# Fitting a helical minibinder to a DUF3710 domain

This site on the DUF3710 domain-containing protein of Mycetocola reblochoni poses a problem of mixed chemistry. Loops rich in glycine and proline run between strands and helices, and greasy side chains sit beside charged ones. A binder has to cover the nonpolar patches while leaving partners for the polar groups it buries.

Target sequence: MDADDVTDALAPKSDQLTFAHVESGPMEVTLARVEQAKISVSETQLIIHFMEFPGQPLKPGKIISRVIAKVWGKQAREWIGRRMRLYGDPSIKYGGKAVGGVRLSHMSGLEAPRIVEVSAGAGTRARVPLEPLDDPTQPHLSAFAAAASLPELQEAWQAAAAAGVTGNPTVIAAKDKRKDELQEVAEG

Starting binder, 65 residues: MSEKERKMVAGMVAQMIQMLSYGIDPLTAKKIILKKGKKKLSEKEAREYLEKELDKLVALAKRPF

Predicted starting complex, target first:
């Protein structure tokens, strides 16, 4: 099913993250999986899956792809779990029509604003300003994953509650996942 | 509901999740996002779907340990 698999070609029209998803305002996304697909002998397309949009990956252009690689490195496995902020630019055109597109404004792992310069093709360079991305849930997610017992997890949950983030479904899901894992070990 | 407005609702749900990440009260966050839905979503079905999805987030936020 590998090279003859046409499943990606059969995907529904709305199988990627588009301007419509970000049209109402910017959003933060967490990278869950990165794929590469050959478009031609000499061209490869990145496909980035996010936890917040299952089944709706981003297929970034070369500028965004190069920016990500320059900031987080060329090993896509090291991108997993990192976060970025995407926004809509209504002026972006396709086929001469302003249909809008998705742009990148913030990346986690930066200590300060940075202008990233990458090749834009045809001997030109693009300068992409990036801001650091604050993630107030990340310390709590890390504490849940590191908890070795139900009492430790409960303490981490109480810290998240004191910080006011226990209403976040990602925080809740991470706590529930770790709770289930620790209960399975105790019962096994 | 149109495909475009379904995608916009998914984005607004993600925006409420973001607000909850910063400790904003779930009912306050719901109110703010529903107001945005009134301005941005033209289809009644889409606005109703948005409210239903936000109500799930409010209910989930009340879960104990």
């Amino acid at each position: 099913m590998d090279a003859d698999d046409v499943t990606d070609a059969l995907a529904p029209k709305s199988d990627q993250l588009t301007f419509a998803h970000v049209e109402s305002g910017p959003m933060e996304v967490t990278l869950a999986r990165v794929e590469q697909a050959k478009i031609s002998v000499s061209e490869t397309q990145l496909i980035i899956h996010f936890m917040e949009f299952p089944g709706q990956p981003l297929k970034p252009g070369k500028i965004i792809s190069r920016v990500i690689a320059k900031v987080w490195g060329k090993q896509a496995r090291e991108w997993i779990g990192r976060r970025m902020r995407l926004y809509g630019d209504p002026s972006i055109k396709y086929g001469g029509k302003a249909v809008g597109g998705v742009r990148l404004s913030h990346m986690s792992g930066l200590e300060a604003p940075r202008i990233v310069e990458v090749s834009a093709g045809a001997g030109t360079r693009a300068r992409v300003p990036l801001e650091p991305l604050d993630d107030p849930t990340q310390p709590h997610l890390s504490a849940f994953a590191a908890a070795a017992s139900l009492p430790e997890l409960q303490e981490a949950w109480q810290a998240a509650a004191a910080a006011g983030v226990t209403g976040n479904p990602t925080v809740i899901a991470a706590k529930d996942k770790r709770k289930d894992e620790l209960q399975e070990v105790a019962e096994g | 509901m149109s495909e475009k407005e379904r995608k916009m609702v998914a984005g607004m749900v993600a925006q409420m999740i973001q607000m909850l990440s910063y400790g904003i009260d779930p009912l306050t966050a719901k109110k703010i996002i529903l107001k945005k839905g009134k301005k941005k979503l033209s289809e009644k079905e889409a606005r109703e779907y948005l409210e239903k999805e936000l109500d799930k987030l409010v209910a989930l936020a009340k879960r104990p340990f």

Every structure and effect described here comes from prediction, and none from a binding experiment.

The binder lays its first helix across the site, while its third helix and C-terminal tail reach a helical region of the target. Each step makes one or more swaps in the template, the best binder so far, which at first is the starting design.

## The first helix and the tail

We begin with Ser21→Val, where the first helix only grazes the target's Pro136, Thr137, Val165 and Asn168. Predicted affinity decreases, and the template stands. The variant cannot be placed reliably, so any reason is a guess, but a branched, nonpolar side chain may fit poorly beside the target's asparagine.

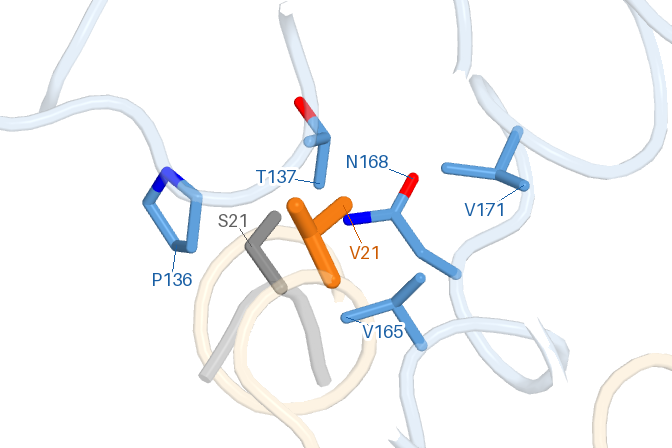
Ser21→Val overlaid on the earlier pose, with the old side chain gray, the new one orange, and the target's residues, including Pro136, Val165 and Asn168, blue. Here and below, any dashes link polar atoms that lie close in one sampled model; some don't hold up in repeat predictions, and the text doesn't count them.

Next comes Lys7→Arg/Tyr22→His. The lysine rests on the target's Ala20 and His21; the tyrosine hydrogen-bonds to the target's Glu28 and Asp134 backbone and leans on its Pro136. Predicted affinity increases, and this becomes the template. Arg7 keeps the lysine's partners, while His22 gives up Asp134 but holds Pro136 and both bonds to and lies against Glu28. The smaller ring may sit more snugly, though the two swaps cannot be credited separately.

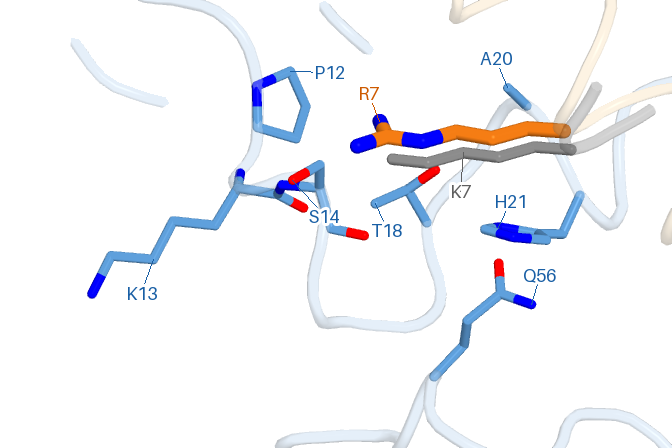
Lys7→Arg near the target's Thr18, Ala20 and His21.

Gln15→Trp replaces an amide that hydrogen-bonds to the target's Ser24 and Gly25 backbone and lies against its Met27. Predicted affinity decreases sharply, and the swap is dropped. No dependable complex emerges. An indole is probably too bulky for this loop and unable to reproduce the amide's bonds.

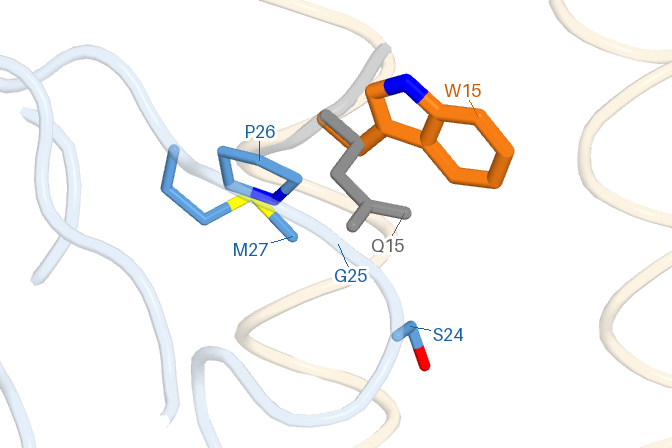
Gln15→Trp beside the target's Ser24, Gly25, Pro26 and Met27.

Arg7→Lys/His22→Asn alters the arginine on the target's Ala20 and His21 and the histidine on its Glu28 and Pro136. The pair decreases predicted affinity and is set aside. Lys7 keeps the same partners, but Asn22 has no lasting contact; nearby, the target's Asn168 loses the binder's Leu20 and gains packing from its Ser21. The missing ring is a plausible cause, although it is not isolated here.

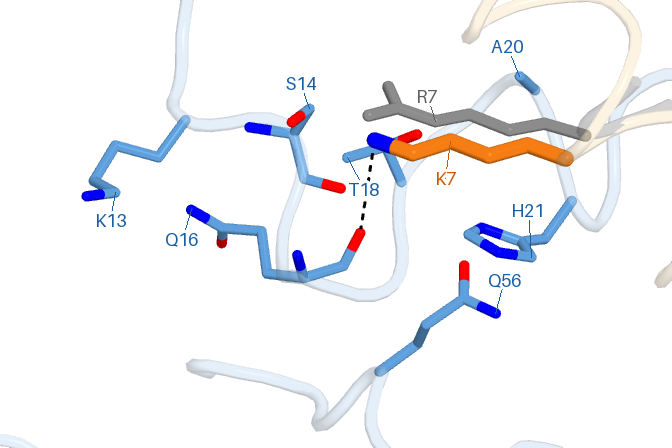
Arg7→Lys near the target's Thr18, Ala20 and His21.

His22→Tyr/Phe65→Asn changes that same histidine along with the terminal phenylalanine. Phe65 nestles among the target's Leu153, Gln154, Trp157, Lys175 and Lys179, and its backbone hydrogen-bonds to Lys179. There is a large decrease in predicted affinity, so the template stays. The binding mode becomes uncertain. Since the starting design accommodated Tyr22, suspicion falls mainly on the small amide, a poor filler for a pocket of aromatic and aliphatic surfaces.

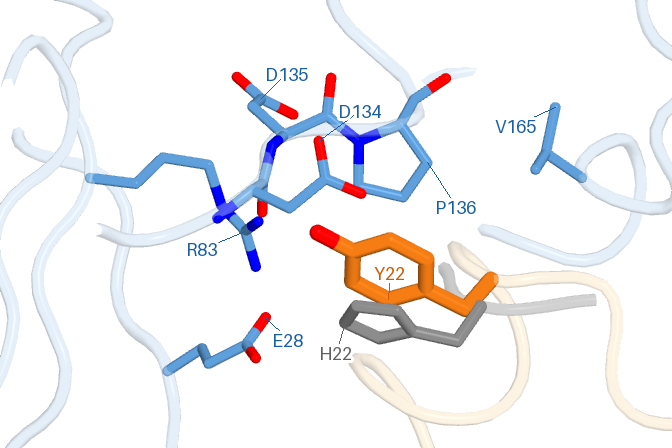
His22→Tyr overlaid on the earlier pose, near the target's Glu28, Asp134 and Pro136.

With Met8→Phe we move to a side chain that just brushes the target's Ala20 and Glu23. Predicted affinity decreases, and methionine is retained. The new ring does reach the target's Ser24, so the contacts do not explain the loss; a rigid aromatic may simply suit this polar edge less well.

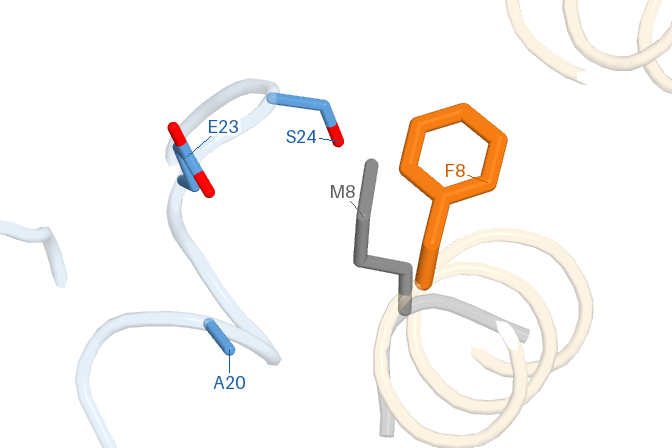
Met8→Phe beside the target's Ala20, Glu23 and Ser24.

Leu20→Pro/Phe65→Met changes the leucine covering the target's Gly167 and Asn168, together with the phenylalanine in the Trp157 pocket. Predicted affinity decreases steeply, and neither swap is kept. The variant has no trustworthy placement. Proline removes a backbone NH and could distort the helix, while methionine lacks phenylalanine's flat face; either or both could be responsible.

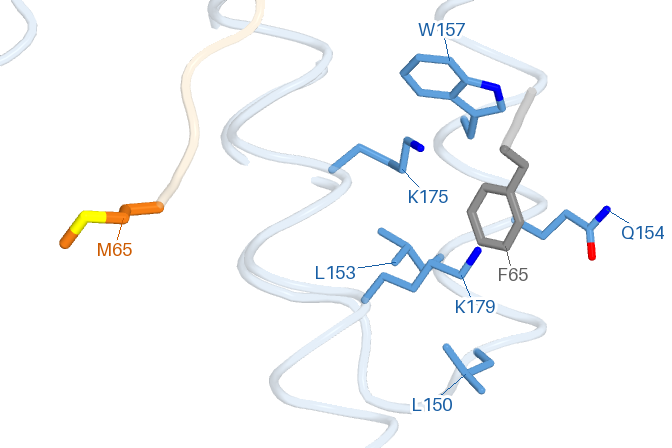
Phe65→Met overlaid on the earlier pose, among the target's Leu153, Gln154, Trp157, Lys175 and Lys179.

## Along the face of the first helix

Arg6→Lys concerns a residue with only a glancing contact to the target's Gln56. Predicted affinity is essentially unchanged, and the template keeps arginine. The lysine finds no consistent partner, but it preserves the charge, and there was apparently little contact to lose.

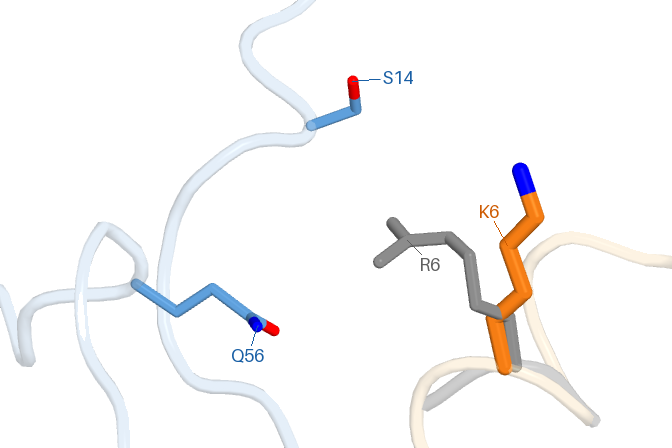
Arg6→Lys near the target's Ser14 and Gln56.

His22→Val changes, on its own, the ring that bonds to the target's Glu28 and rests on its Pro136. A large decrease in predicted affinity rules it out, and the binder no longer settles convincingly. Valine can neither donate a side-chain hydrogen bond nor offer a flat face to proline. Together with the asparagine variant, this suggests that the position needs a ring's reach as well as polarity.

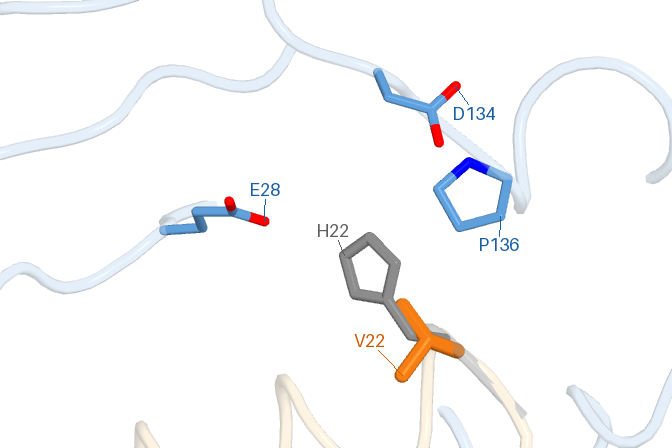
His22→Val near the target's Glu28, Asp134 and Pro136.

In Ala14→Val, the original methyl group sits against the target's Phe53. Predicted affinity decreases heavily, so alanine stays. With no reliable complex to inspect, I infer that valine's extra methyls hold the helix off the surface. Its weaker helix propensity may also matter.

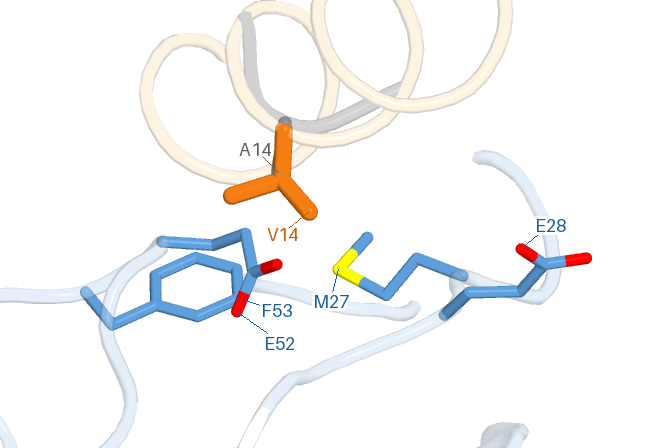
Ala14→Val overlaid on the earlier pose, near the target's Met27, Glu28, Glu52 and Phe53.

Leu20→Asn is a single swap over the target's Gly167 and Asn168. It brings a large decrease in predicted affinity and is discarded. The docking is left in doubt. Glycine exposes the loop's backbone, which leucine can cover with a nonpolar surface; asparagine, though similar in size, probably pays to shed water without finding compensating bonds.

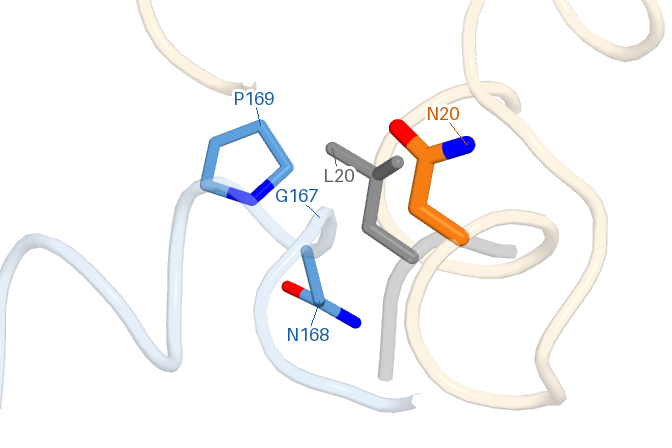
Leu20→Asn beside the target's Gly167, Asn168 and Pro169.

Met12→Tyr enlarges a side chain lying against the target's Ser24. Predicted affinity holds about level, and methionine remains in the template. Tyrosine makes the same contact while the neighbouring bonds shuffle: the binder's Gln15 trades the target's Gly25 backbone for that of Ser24, which the binder's Lys36 releases. There seems to be room for a ring here, but no net reward.

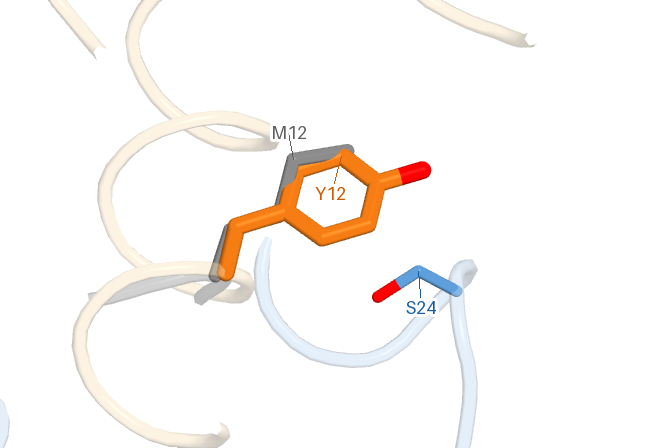
Met12→Tyr beside the target's Ser24.

Gly11→Leu adds a side chain where the helix passes lightly over the target's His21, Met27 and Phe53. Predicted affinity decreases drastically, and glycine is kept. No credible binding mode is found. The sparse contact probably reflects a close approach that leaves no space for leucine.

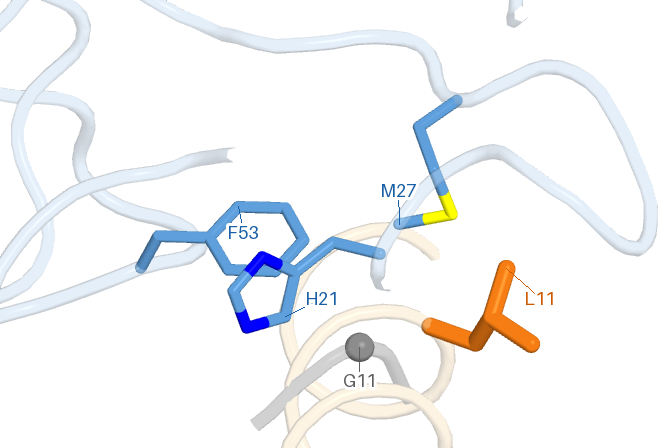
Gly11→Leu among the target's His21, Met27 and Phe53.

Ile17→Trp replaces a side chain resting on the target's Pro169. Predicted affinity increases greatly, giving a new template. The tryptophan keeps Pro169 and extends to the target's Met51 and Glu52. Its backbone hydrogen-bonds to the target's Asn168, while the binder's Ser21 loses its bond to that residue. The broad indole appears to bridge two stretches of the target, covering surface that isoleucine could not reach.

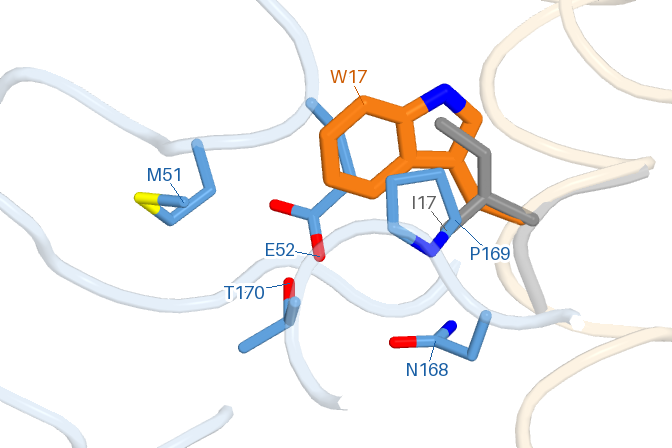
Ile17→Trp among the target's Met51, Glu52, Asn168 and Pro169.

## The third helix and the flanking contacts

Glu45→Ala/Tyr49→Lys changes two third-helix residues, neither in regular contact with the target. Predicted affinity increases, and both swaps enter the template. The new residues also stay clear of the target, and the only contact gained is the binder's Ser21 against the target's Asn168. That hardly explains the result. Better helix formation or a more positive charge could contribute, and neither swap is tested alone.

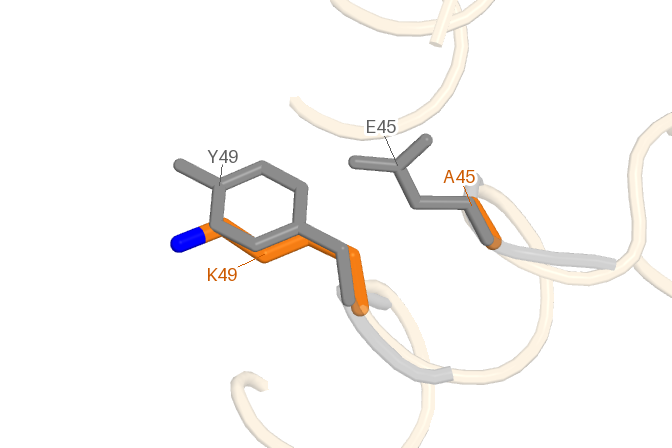
Glu45→Ala/Tyr49→Lys, with no target residue close enough to be drawn.

Gln15→Asn/Leu20→Ser shortens both the amide bonded to the target's Ser24 and Gly25 and the leucine over its Gly167 and Asn168. Predicted affinity decreases by a wide margin, leaving the template as it was. Ser20 still meets its loop, but Asn15 retains only the target's Met27, apparently too short for the hydrogen bonds. Farther off, the binder's Arg6 and Arg7 lose the salt bridges this template makes to the target's Asp15, and its Ala10 leaves Phe53. The helix may have shifted, through either swap or both.

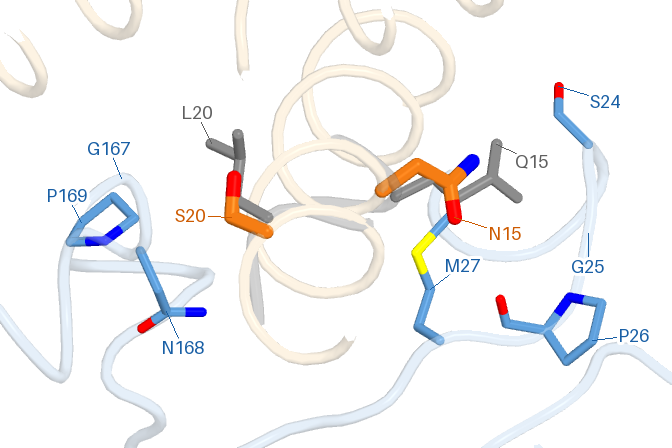
Gln15→Asn/Leu20→Ser beside the target's Ser24, Gly25, Met27, Gly167 and Asn168.

Gln15→Trp returns on the current template, where glutamine still engages the target's Ser24, Gly25 and Met27. Again predicted affinity decreases sharply, and the swap is rejected. The complex is unresolved as before, suggesting that the gains elsewhere cannot offset bulk and lost hydrogen bonds at this loop.

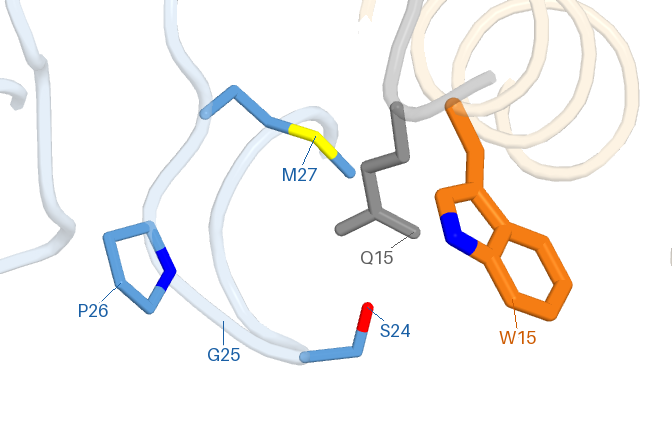
Gln15→Trp next to the target's Ser24, Gly25, Pro26 and Met27.

Lys4→Arg/Phe65→Gln alters the lysine paired with the target's Glu23 and the phenylalanine in its Trp157 pocket. The result is a large decrease in predicted affinity, and the template is unchanged. No firm placement is obtained. Arginine could in principle keep the salt bridge, so the lost aromatic ring is the likelier cause, though the pairing prevents proof.

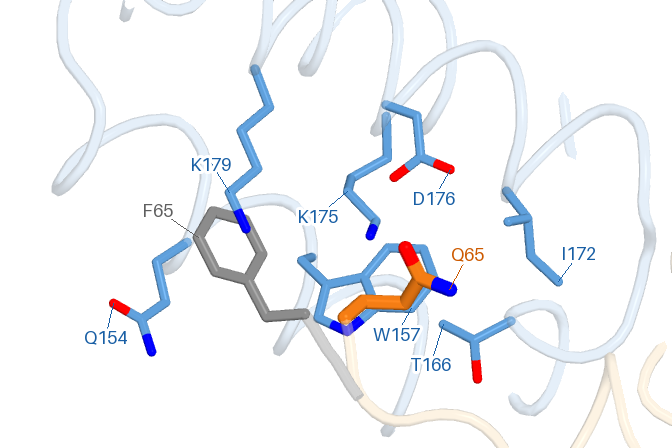
Phe65→Gln overlaid on the earlier pose, near the target's Gln154, Trp157, Lys175 and Lys179.

## The interface as a whole

The best design carries Lys7→Arg/Ile17→Trp/Tyr22→His/Glu45→Ala/Tyr49→Lys. Its predicted affinity is far above that of the start, and its interface is modelled with confidence.

Final binder: MSEKERRMVAGMVAQMWQMLSHGIDPLTAKKIILKKGKKKLSEKAAREKLEKELDKLVALAKRPF

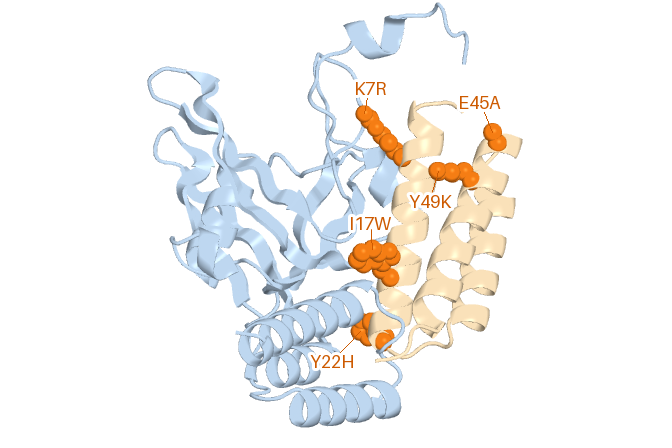
The final complex, with the target pale blue, the binder pale orange and the side chains that differ from the start as orange spheres.

The predictions favor a first helix whose side chains match the space beneath them. Binder position 17 suits a broad aromatic spanning the target's Met51, Glu52 and Pro169, whereas Gly11 and Ala14, by the target's Phe53, are best left small. Position 20 favors leucine over the target's Gly167 and Asn168, with Ser21 beside it. Position 15 favors glutamine's reach to the target's Ser24 and Gly25, and position 22 a ring that can hydrogen-bond to the target's Glu28.

At the tail, the predictions favor keeping Phe65 in the target's Trp157 pocket, although it was only ever changed alongside another residue. The binder's Lys4, Arg6, Arg7 and Arg63 meet the target's Glu23, Asp15 and Asp176, but the value of these salt bridges is not isolated. Positions 6 and 12 show some latitude. The changes to avoid, on these predictions, are added bulk at 8, 11, 14 and 15, valine at 21 or 22, and polar residues or proline in place of Leu20.